# Designing a minibinder against a Burkholderia carboxypeptidase regulatory-like domain

The target is a carboxypeptidase regulatory-like domain-containing protein from Burkholderia; the sequence shown may be one domain of it.

Target sequence: MQQQRVSKYVLAVALAVGLVGAAYAQSDAGLPDVQQQGSVGYVSGGVGLDESTAFQRASHHWPLSLRFTGKGGEFLSGVHVSIVGHGGDEVLKADTRGPYMLVRLAPGSYKITATYNDKTQTRSVSVPAKGGAKAAFSWGG

Starting binder sequence: LLIYVRITIKGEVYEFYFENLEDALEFERDFIKDMPPEEREEVRRQFLEAMREYLRRLAAAAQ

Predicted complex (target, then binder):
């Protein structure tokens, strides 16, 4: 055991699905219930101080952390999110319930499409096997 | 103290975090393995810059 974070990835990798992410429930305290779409676990929220704090804390333990803001940096909700893997298969399609979305998915390359008020943005992300990726989407203007 | 890496390549912005340098370097090797040489060099430069920034912050926190 050479790294403190190996246990998080080893547990996730050893169980090979987002279903086994429950081993990290301690660091996910205060989050809404994690939802499943196929093998992908996800949760969205962050409305209010306590829940926002919980999402910020948990983002350091999830493979993918998304944040959605509008004009002047306001926190958004109701963003339509689609995540597509390298082979073109959709791995997640969900609406946000606050400015944060955390996604538990396999390491690899993905394209994330986010739509708010009919304005669509697409970002490429690469999810590492250890650590995580972050992406921020902003609708200004 | 997390290692925070933000790189831009071909107009795409990528952001990562890692718990230690070993994880960051391991990911860098995998991330660039299929890139053309000039893109690999640019990504390596940006990763190195981020790791230098991390080390500067570690040194400052130790004082």
């Amino acid at each position: 055991m050479q790294q403190q974070r190996v246990s998080k990835y080893v547990l996730a990798v050893a169980l090979a699905v987002g279903l086994v992410g429950a081993a990290y429930a301690q660091s996910d305290a205060g989050l809404p219930d994690v939802q499943q779409q196929g093998s992908v676990g996800y949760v969205s929220g962050g409305v209010g101080l306590d829940e926002s704090t919980a999402f910020q804390r948990a983002s350091h333990h999830w493979p993918l952390s998304l944040r959605f803001t509008g004009k002047g940096g306001e926190f958004l909700s109701g963003v339509h999110v689609s995540i597509v893997g390298h082979g073109g298969d959709e791995v997640l399609k969900a609406d946000t319930r606050g400015p944060y979305m955390l996604v538990r998915l396999a390491p690899g390359s993905y394209k994330i499409t986010a739509t708010y008020n009919d304005k669509t943005q697409t970002r490429s992300v690469s999810v590492p096997a250890k650590g995580g990726a972050k992406a921020a989407f902003s609708w200004g203007g | 103290l997390l290692i925070y890496v933000r790189i831009t390549i071909k107009g795409e912005v990528y952001e990562f975090y890692f718990e230690n340098l070993e994880d960051a370097l391991e990911f860098e090797r995998d991330f660039i393995k299929d890139m053309p040489p000039e893109e690999r060099e640019e990504v390596r430069r940006q990763f190195l810059e981020a790791m230098r920034e991390y080390l500067r912050r570690l040194a400052a926190a130790a004082q």

Structures and binding effects alike come from a structure prediction model's judgement of the interface; nothing here was measured.

## 1. Asp23Met

The first substitution, Asp23Met, is made in the starting design, which is predicted to bind much more tightly without it. Asp23 sits on the binder's first helix, where it lies against the target's Lys130. With methionine there, the model no longer settles on a trustworthy arrangement of the two proteins, so the new side chain's contacts can't be read. A likely reason is charge: aspartate is negative and suits a lysine neighbour, while methionine offers only a greasy chain. The starting design remains the best design so far.

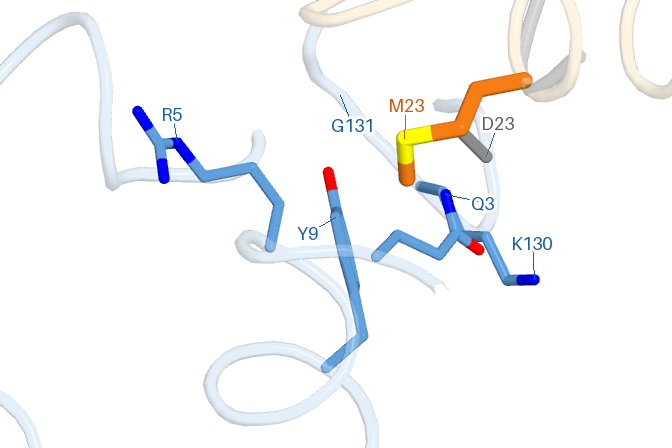
Asp23Met laid onto the earlier design's pose, with the old side chain in gray, the new one in orange and target residues including Lys130 and Gly131 in blue. The close-ups each come from a single predicted structure, whose polar contacts are dashed; the description keeps to bonds found in a majority of the models.

## 2. Leu2Val/Glu26Arg

This design combines Leu2Val, in the loop at the binder's start, with Glu26Arg on the first helix. Predicted binding is much weaker than for the best design so far, which stands unchanged. Before the change, Leu2 rests against the target's His60 and Glu26 forms a salt bridge with the target's Lys130. Afterwards, no reliable interface is predicted. Arginine would place positive charge near a positive lysine, a plausible source of trouble, but the shorter valine arrives at the same time and the two effects can't be separated.

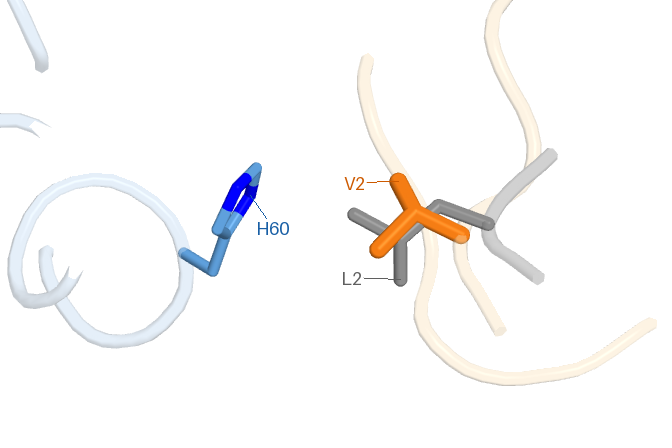
Leu2Val laid onto the earlier design's pose, with the target's His60.

## 3. Glu15His/Phe27His

Here two histidines come in together, Glu15His on the binder's second strand and Phe27His on the first helix. The design is predicted to bind much more weakly, and neither substitution is kept. Glu15 pairs backbone to backbone with the target's Lys134 and also lies against that residue; Phe27 covers the target's Pro128. The model has no confidence in how the double variant would dock. Histidine lacks both glutamate's negative charge and phenylalanine's greasy character, so either site could be responsible.

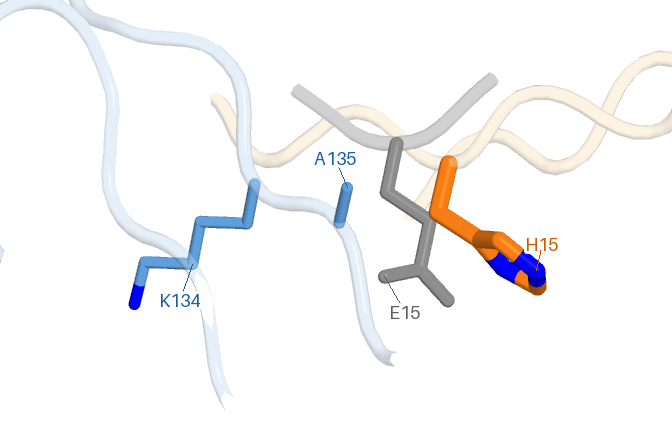
Glu15His beside the target's Lys134 and Ala135.

## 4. Asp23Glu/Phe31Leu

Asp23Glu and Phe31Leu, both on the first helix, are milder changes on paper: one keeps the negative charge, the other keeps a greasy side chain. Even so, predicted binding is much weaker, and the best design so far is still the starting one. Asp23 contacts the target's Lys130, and Phe31 contacts the target's Ser126. Neither contact can be traced in the variant, whose docking is left unresolved. Perhaps the ring at position 31 matters, or the shorter acid at position 23; the pair doesn't say which.

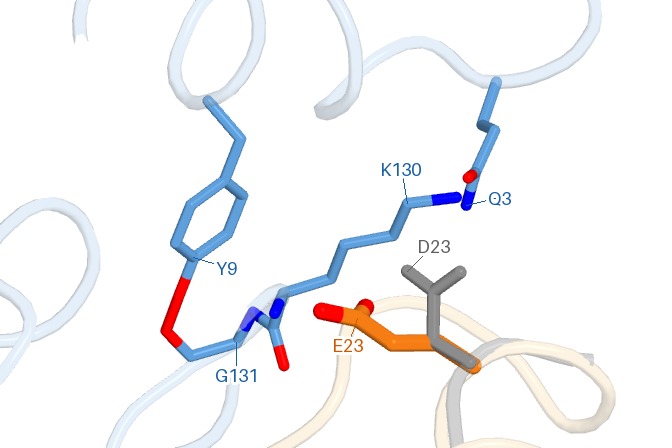
Asp23Glu laid onto the earlier design's pose, near target residues including Lys130 and Gly131.

## 5. Leu2Met/Glu12Trp

The next design carries Leu2Met in the opening loop and Glu12Trp on the second strand. It is predicted to bind much more weakly than the best design so far and is set aside. Leu2 again starts out against the target's His60, while Glu12 only grazes the target's Ser124. The prediction gives no dependable placement for methionine or tryptophan. A bulky aromatic may be hard to fit where a small contact was enough, but methionine at position 2 could equally share the blame.

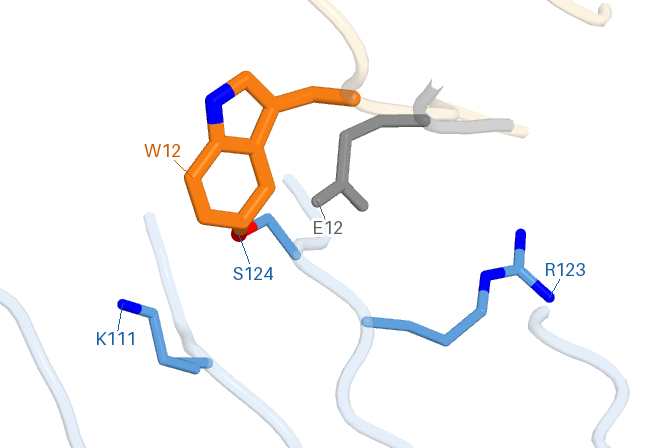
Glu12Trp near the target's Lys111, Arg123 and Ser124.

## 6. Glu15Gln

Glu15Gln is a single substitution on the second strand, and it leaves the design predicted to bind more weakly, though the drop is less severe than a large one. The best design so far keeps its glutamate. That residue lies along the target's Lys134 and pairs with it through the backbone. Glutamine is almost the same size but uncharged, so the loss probably reflects the missing negative charge beside a lysine. The variant's own contacts are too uncertain to confirm this.

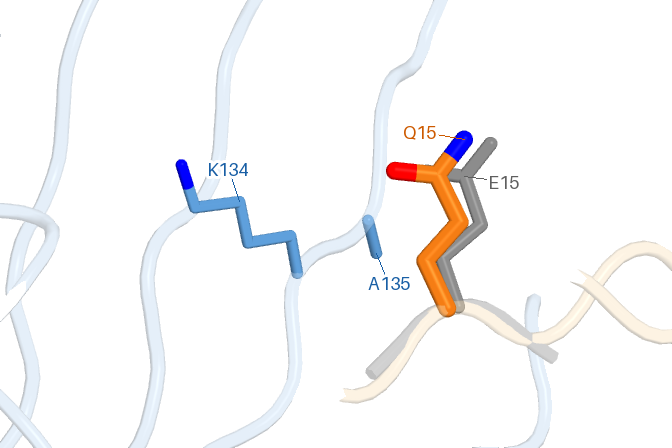
Glu15Gln beside the target's Lys134 and Ala135.

## 7. Asp23Tyr

With Asp23Tyr, the first helix exchanges a small acid for a large aromatic. The design is predicted to bind much more weakly, so aspartate stays. As before, Asp23 begins in contact with the target's Lys130, and once again the variant gives no pose that can be relied on. Tyrosine is both bulkier and uncharged. Since methionine at this position also fares badly, losing the negative charge near Lys130 is a reasonable common explanation.

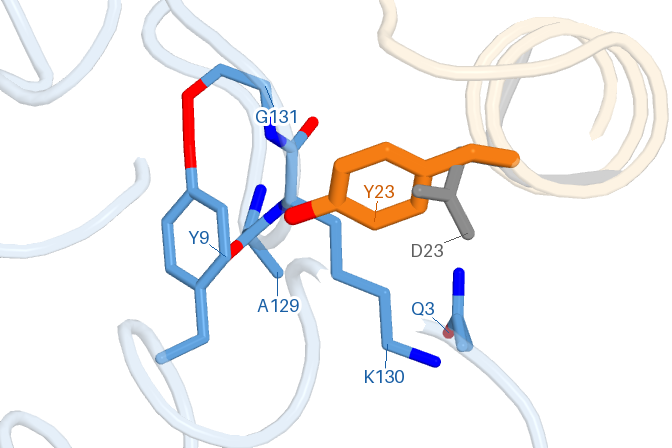
Asp23Tyr laid onto the earlier design's pose, near target residues including Ala129, Lys130 and Gly131.

## 8. Tyr14Phe

Tyr14Phe removes a single hydroxyl group from the second strand. This design is predicted to bind more tightly and becomes the best design so far. Tyr14 lies against the target's Ser124 and Val125, and Phe14 keeps both contacts. No hydrogen bond from the tyrosine to the target is seen beforehand, so the hydroxyl seems to have been polarity without a partner, and phenylalanine is easier to bury. Nearby, the binder's Glu12 gains a hydrogen bond to the target's Ser124.

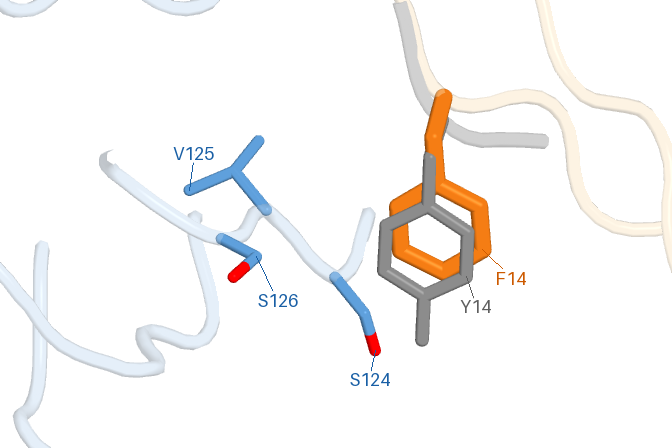
Tyr14Phe against the target's Ser124, Val125 and Ser126.

## 9. Phe31His

Phe31His changes the first helix of the new best design. The result is predicted to bind much more weakly, and Phe31 is retained. Phenylalanine there lies on the target's Ser126; the histidine variant yields no interface the model trusts. Histidine still has a ring, but a smaller and more polar one, which is probably a poorer filler for this spot. Being a lone substitution, it ties the loss directly to position 31.

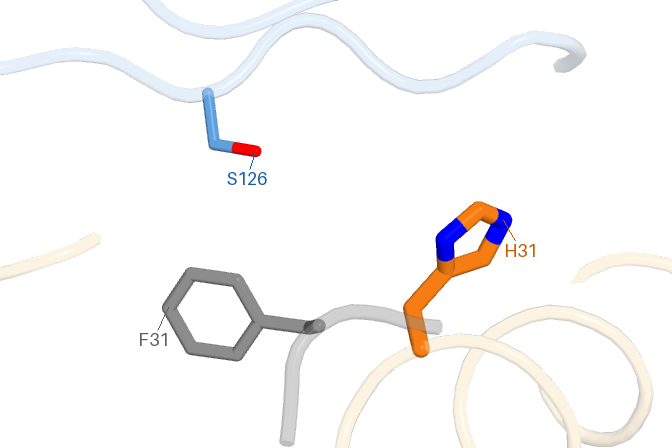
Phe31His laid onto the earlier design's pose, with the target's Ser126.

## 10. Glu15Ser/Asp23Tyr

Glu15Ser on the second strand comes together with Asp23Tyr on the first helix. Predicted binding is much weaker, and the best design so far is unchanged. The pair removes two negative charges, one beside the target's Lys134 and one beside its Lys130, and the docked arrangement can't be resolved. Asp23Tyr alone already causes a large predicted loss, so this design says little about how much serine adds.

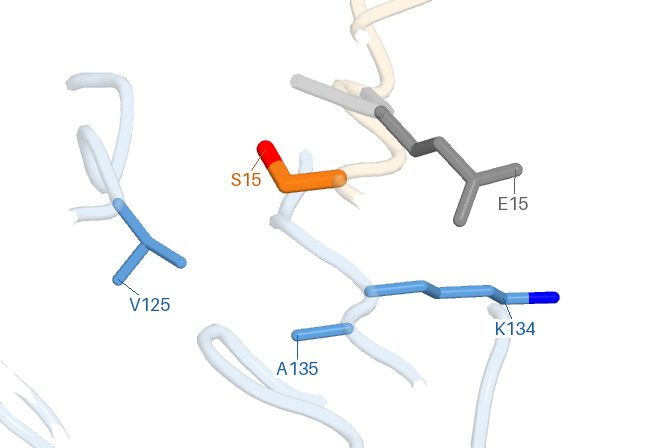
Glu15Ser near the target's Val125, Lys134 and Ala135.

## 11. Thr8Arg/Phe16Trp

This design joins Thr8Arg on the first strand with Phe16Trp on the second. It is predicted to bind much more tightly, and both substitutions are carried forward in the best design so far. Phe16 starts against the target's Ser126 and Ala133. Trp16 keeps Ala133, lies on Pro128, and its side chain hydrogen-bonds to the backbone of Ser126. The binder's Glu12 also gains a hydrogen bond to the backbone of Ser124. Position 8 has no steady target contact before or after, so the tryptophan is the likelier source of the gain, by combining a broad greasy surface with a polar group, but arginine's share is never isolated.

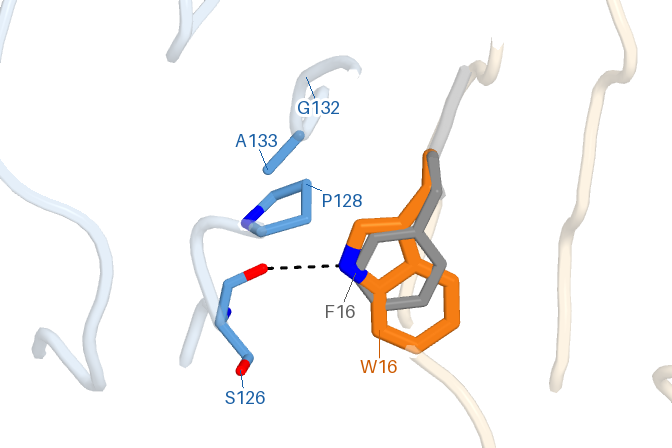
Phe16Trp among the target's Ser126, Pro128, Gly132 and Ala133.

## 12. Tyr17Trp/Pro36Ser

Tyr17Trp, next along the second strand, is paired with Pro36Ser in a loop. The design is predicted to bind more tightly, and both changes join the best design so far. Tyr17's side chain hydrogen-bonds to the backbone of the target's Ser59 and Trp62. Trp17 keeps only the Ser59 bond and no longer lies against Ser59, but still covers His60, Gly131, Gly132 and Lys134 and retains its backbone pairing with Gly132. Tryptophan's larger aromatic surface may outweigh the lost bond. Position 36 never touches the target steadily, though a contribution from serine can't be excluded.

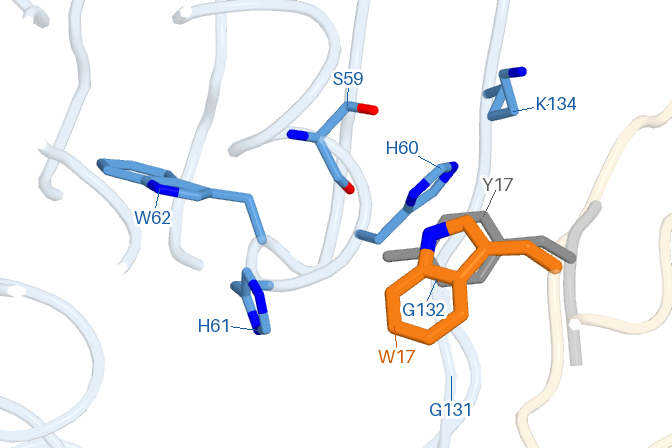
Tyr17Trp among target residues including Ser59, His60, Trp62 and Gly132.

## 13. Phe14Tyr/Asp23Pro

Phe14Tyr restores the original tyrosine on the second strand, while Asp23Pro puts proline on the first helix. This design is predicted to bind much more weakly and is dropped. Tyr14 loses steady contact with the target's Ser124 and Val125. Pro23 still touches Lys130, but the surroundings rearrange: Glu26 loses its salt bridge with Lys130, Phe31 gives up Ser126 to Phe27, and Glu19 takes on Lys130, partly through backbone pairing. Proline has no negative charge to offer Lys130, which may contribute, yet the two substitutions can't be told apart.

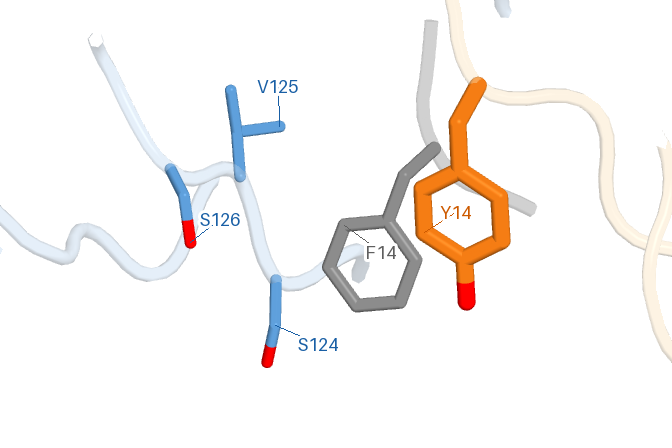
Phe14Tyr near the target's Ser124, Val125 and Ser126.

## 14. Glu15Thr/Glu26Trp

In this design, Glu15Thr and Glu26Trp each replace an acid. Predicted binding is much weaker, leaving the best design so far as it was. Thr15 keeps both the backbone pairing and the side-chain contact with the target's Lys134. Trp26, by contrast, has no steady target contact where Glu26 had a salt bridge with Lys130, and the whole binder shifts on the target. Losing negative charge near the two lysines is a plausible cause, although the split between the sites is unknown.

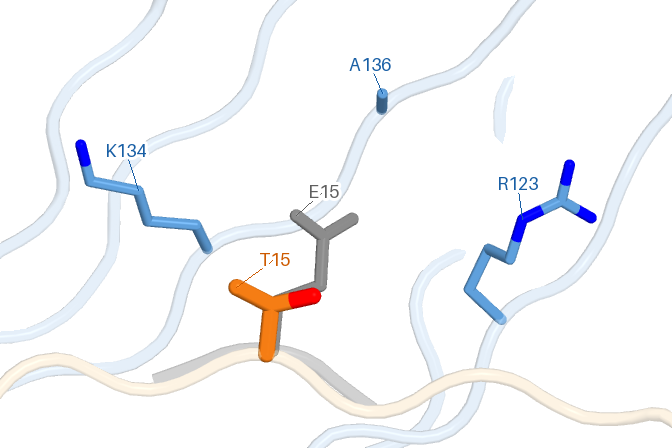
Glu15Thr near the target's Arg123, Lys134 and Ala136.

## 15. Val13Leu/Phe18Leu

Val13Leu and Phe18Leu place two leucines on the second strand. The design is predicted to bind much more weakly, and the best design so far keeps valine and phenylalanine. Val13 hydrogen-bonds through its own backbone to the target's Arg123, and Phe18 lies on the target's Pro128. The variant's interface is too poorly defined to show what becomes of either. Leucine is greasy but not aromatic, so losing the ring against proline may hurt, with the change at Val13 as a possible partner in the loss.

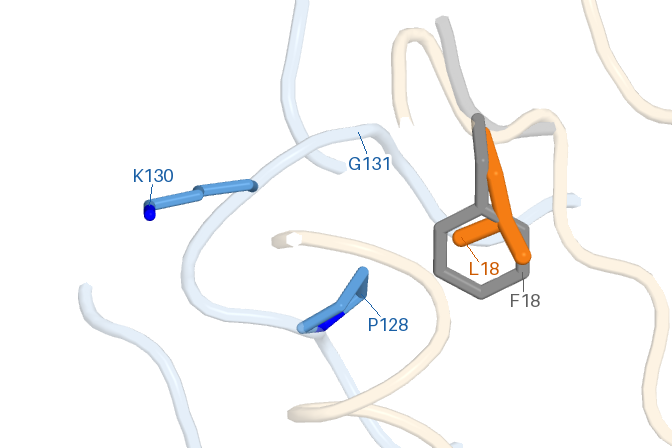
Phe18Leu laid onto the earlier design's pose, with the target's Pro128, Lys130 and Gly131.

## 16. Asp34His

Asp34His sits in a loop of the binder, and predicted binding is essentially unchanged. The best design so far therefore keeps its aspartate. Neither side chain makes steady contact with the target, so a swap from acid to histidine has little at the interface to disturb. That fits the flat result.

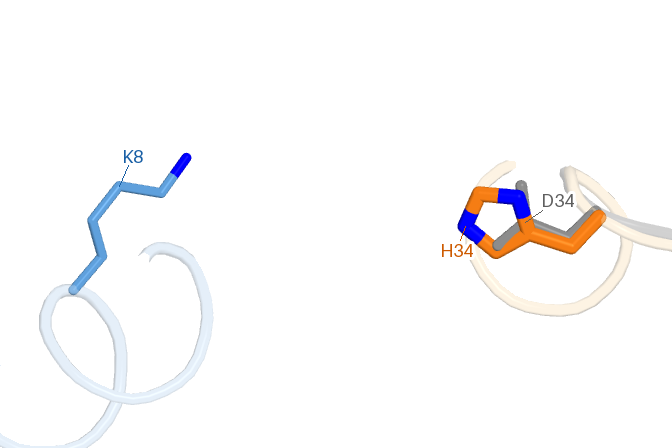
Asp34His with the target's Lys8.

## 17. Glu12Asp

Glu12Asp shortens an acid on the second strand while keeping its charge. Predicted binding again hardly moves, and the substitution is not adopted. Glu12 only brushes the target's Ser124 in the best design so far, and Asp12 doesn't reach it steadily. The salt bridge between the binder's Glu26 and the target's Lys130 also disappears from the model. The contacts don't explain why that loss carries no visible cost.

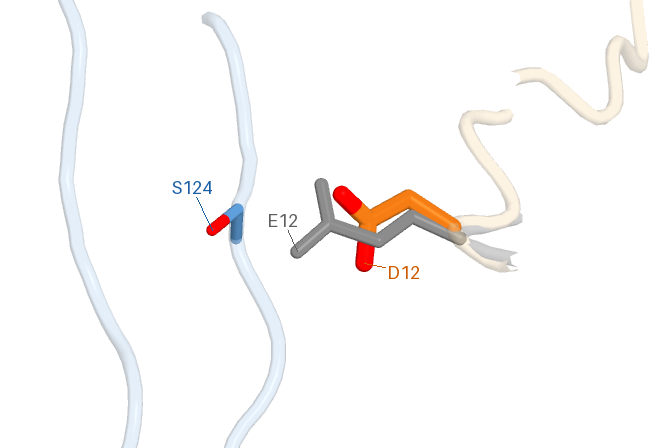
Glu12Asp near the target's Ser124.

## The final design

The best design overall is the one reached with Tyr17Trp/Pro36Ser. It carries Thr8Arg, Tyr14Phe, Phe16Trp, Tyr17Trp and Pro36Ser, and is predicted to bind much more tightly than the starting design.

Final binder sequence: LLIYVRIRIKGEVFEWWFENLEDALEFERDFIKDMSPEEREEVRRQFLEAMREYLRRLAAAAQ

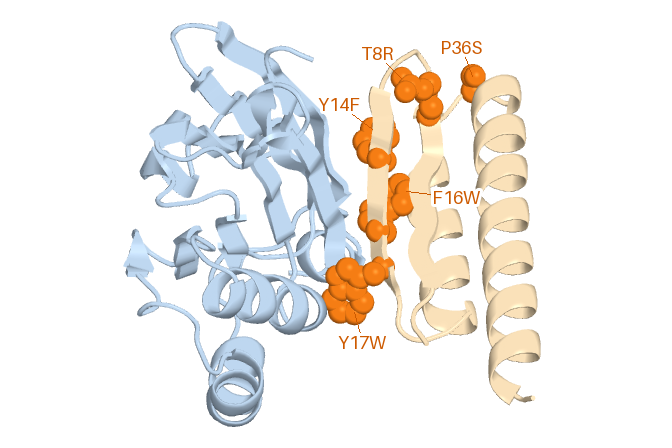
The whole final complex, with the target in pale blue, the binder in pale orange and the side chains that differ from the start as orange spheres.

## What this target wants from a binder

The predictions favor a second strand rich in aromatic side chains. Phenylalanine suits position 14, against the target's Ser124 and Val125, better than tyrosine. Tryptophan is favored at 16, near Ser126, Pro128 and Ala133, and at 17, over His60 and the Gly131–Gly132 stretch, though each arrived with a second substitution away from the interface. Phenylalanine at 18 looks worth keeping against Pro128, but its only replacement came with a change at Val13.

The target's lysines call for negative charge. Glutamate at 15, beside Lys134, is supported by the single change to glutamine. Aspartate at 23, beside Lys130, is supported by methionine and tyrosine; even glutamate did poorly there, though alongside another change. Glu26 is less certain: its replacements always came in pairs, and its salt bridge can vanish without a predicted penalty.

On the first helix, Phe31 is best kept, since histidine alone is costly; Phe27 probably deserves the same care, on weaker evidence. Leu2, against His60, has only been changed in combination, so caution is all the predictions support.

What to avoid, then, is uncharged side chains at 15 and 23, and polar replacements for the buried aromatics. Positions that barely meet the target, such as 12 and 34, tolerate small changes but offer little predicted gain.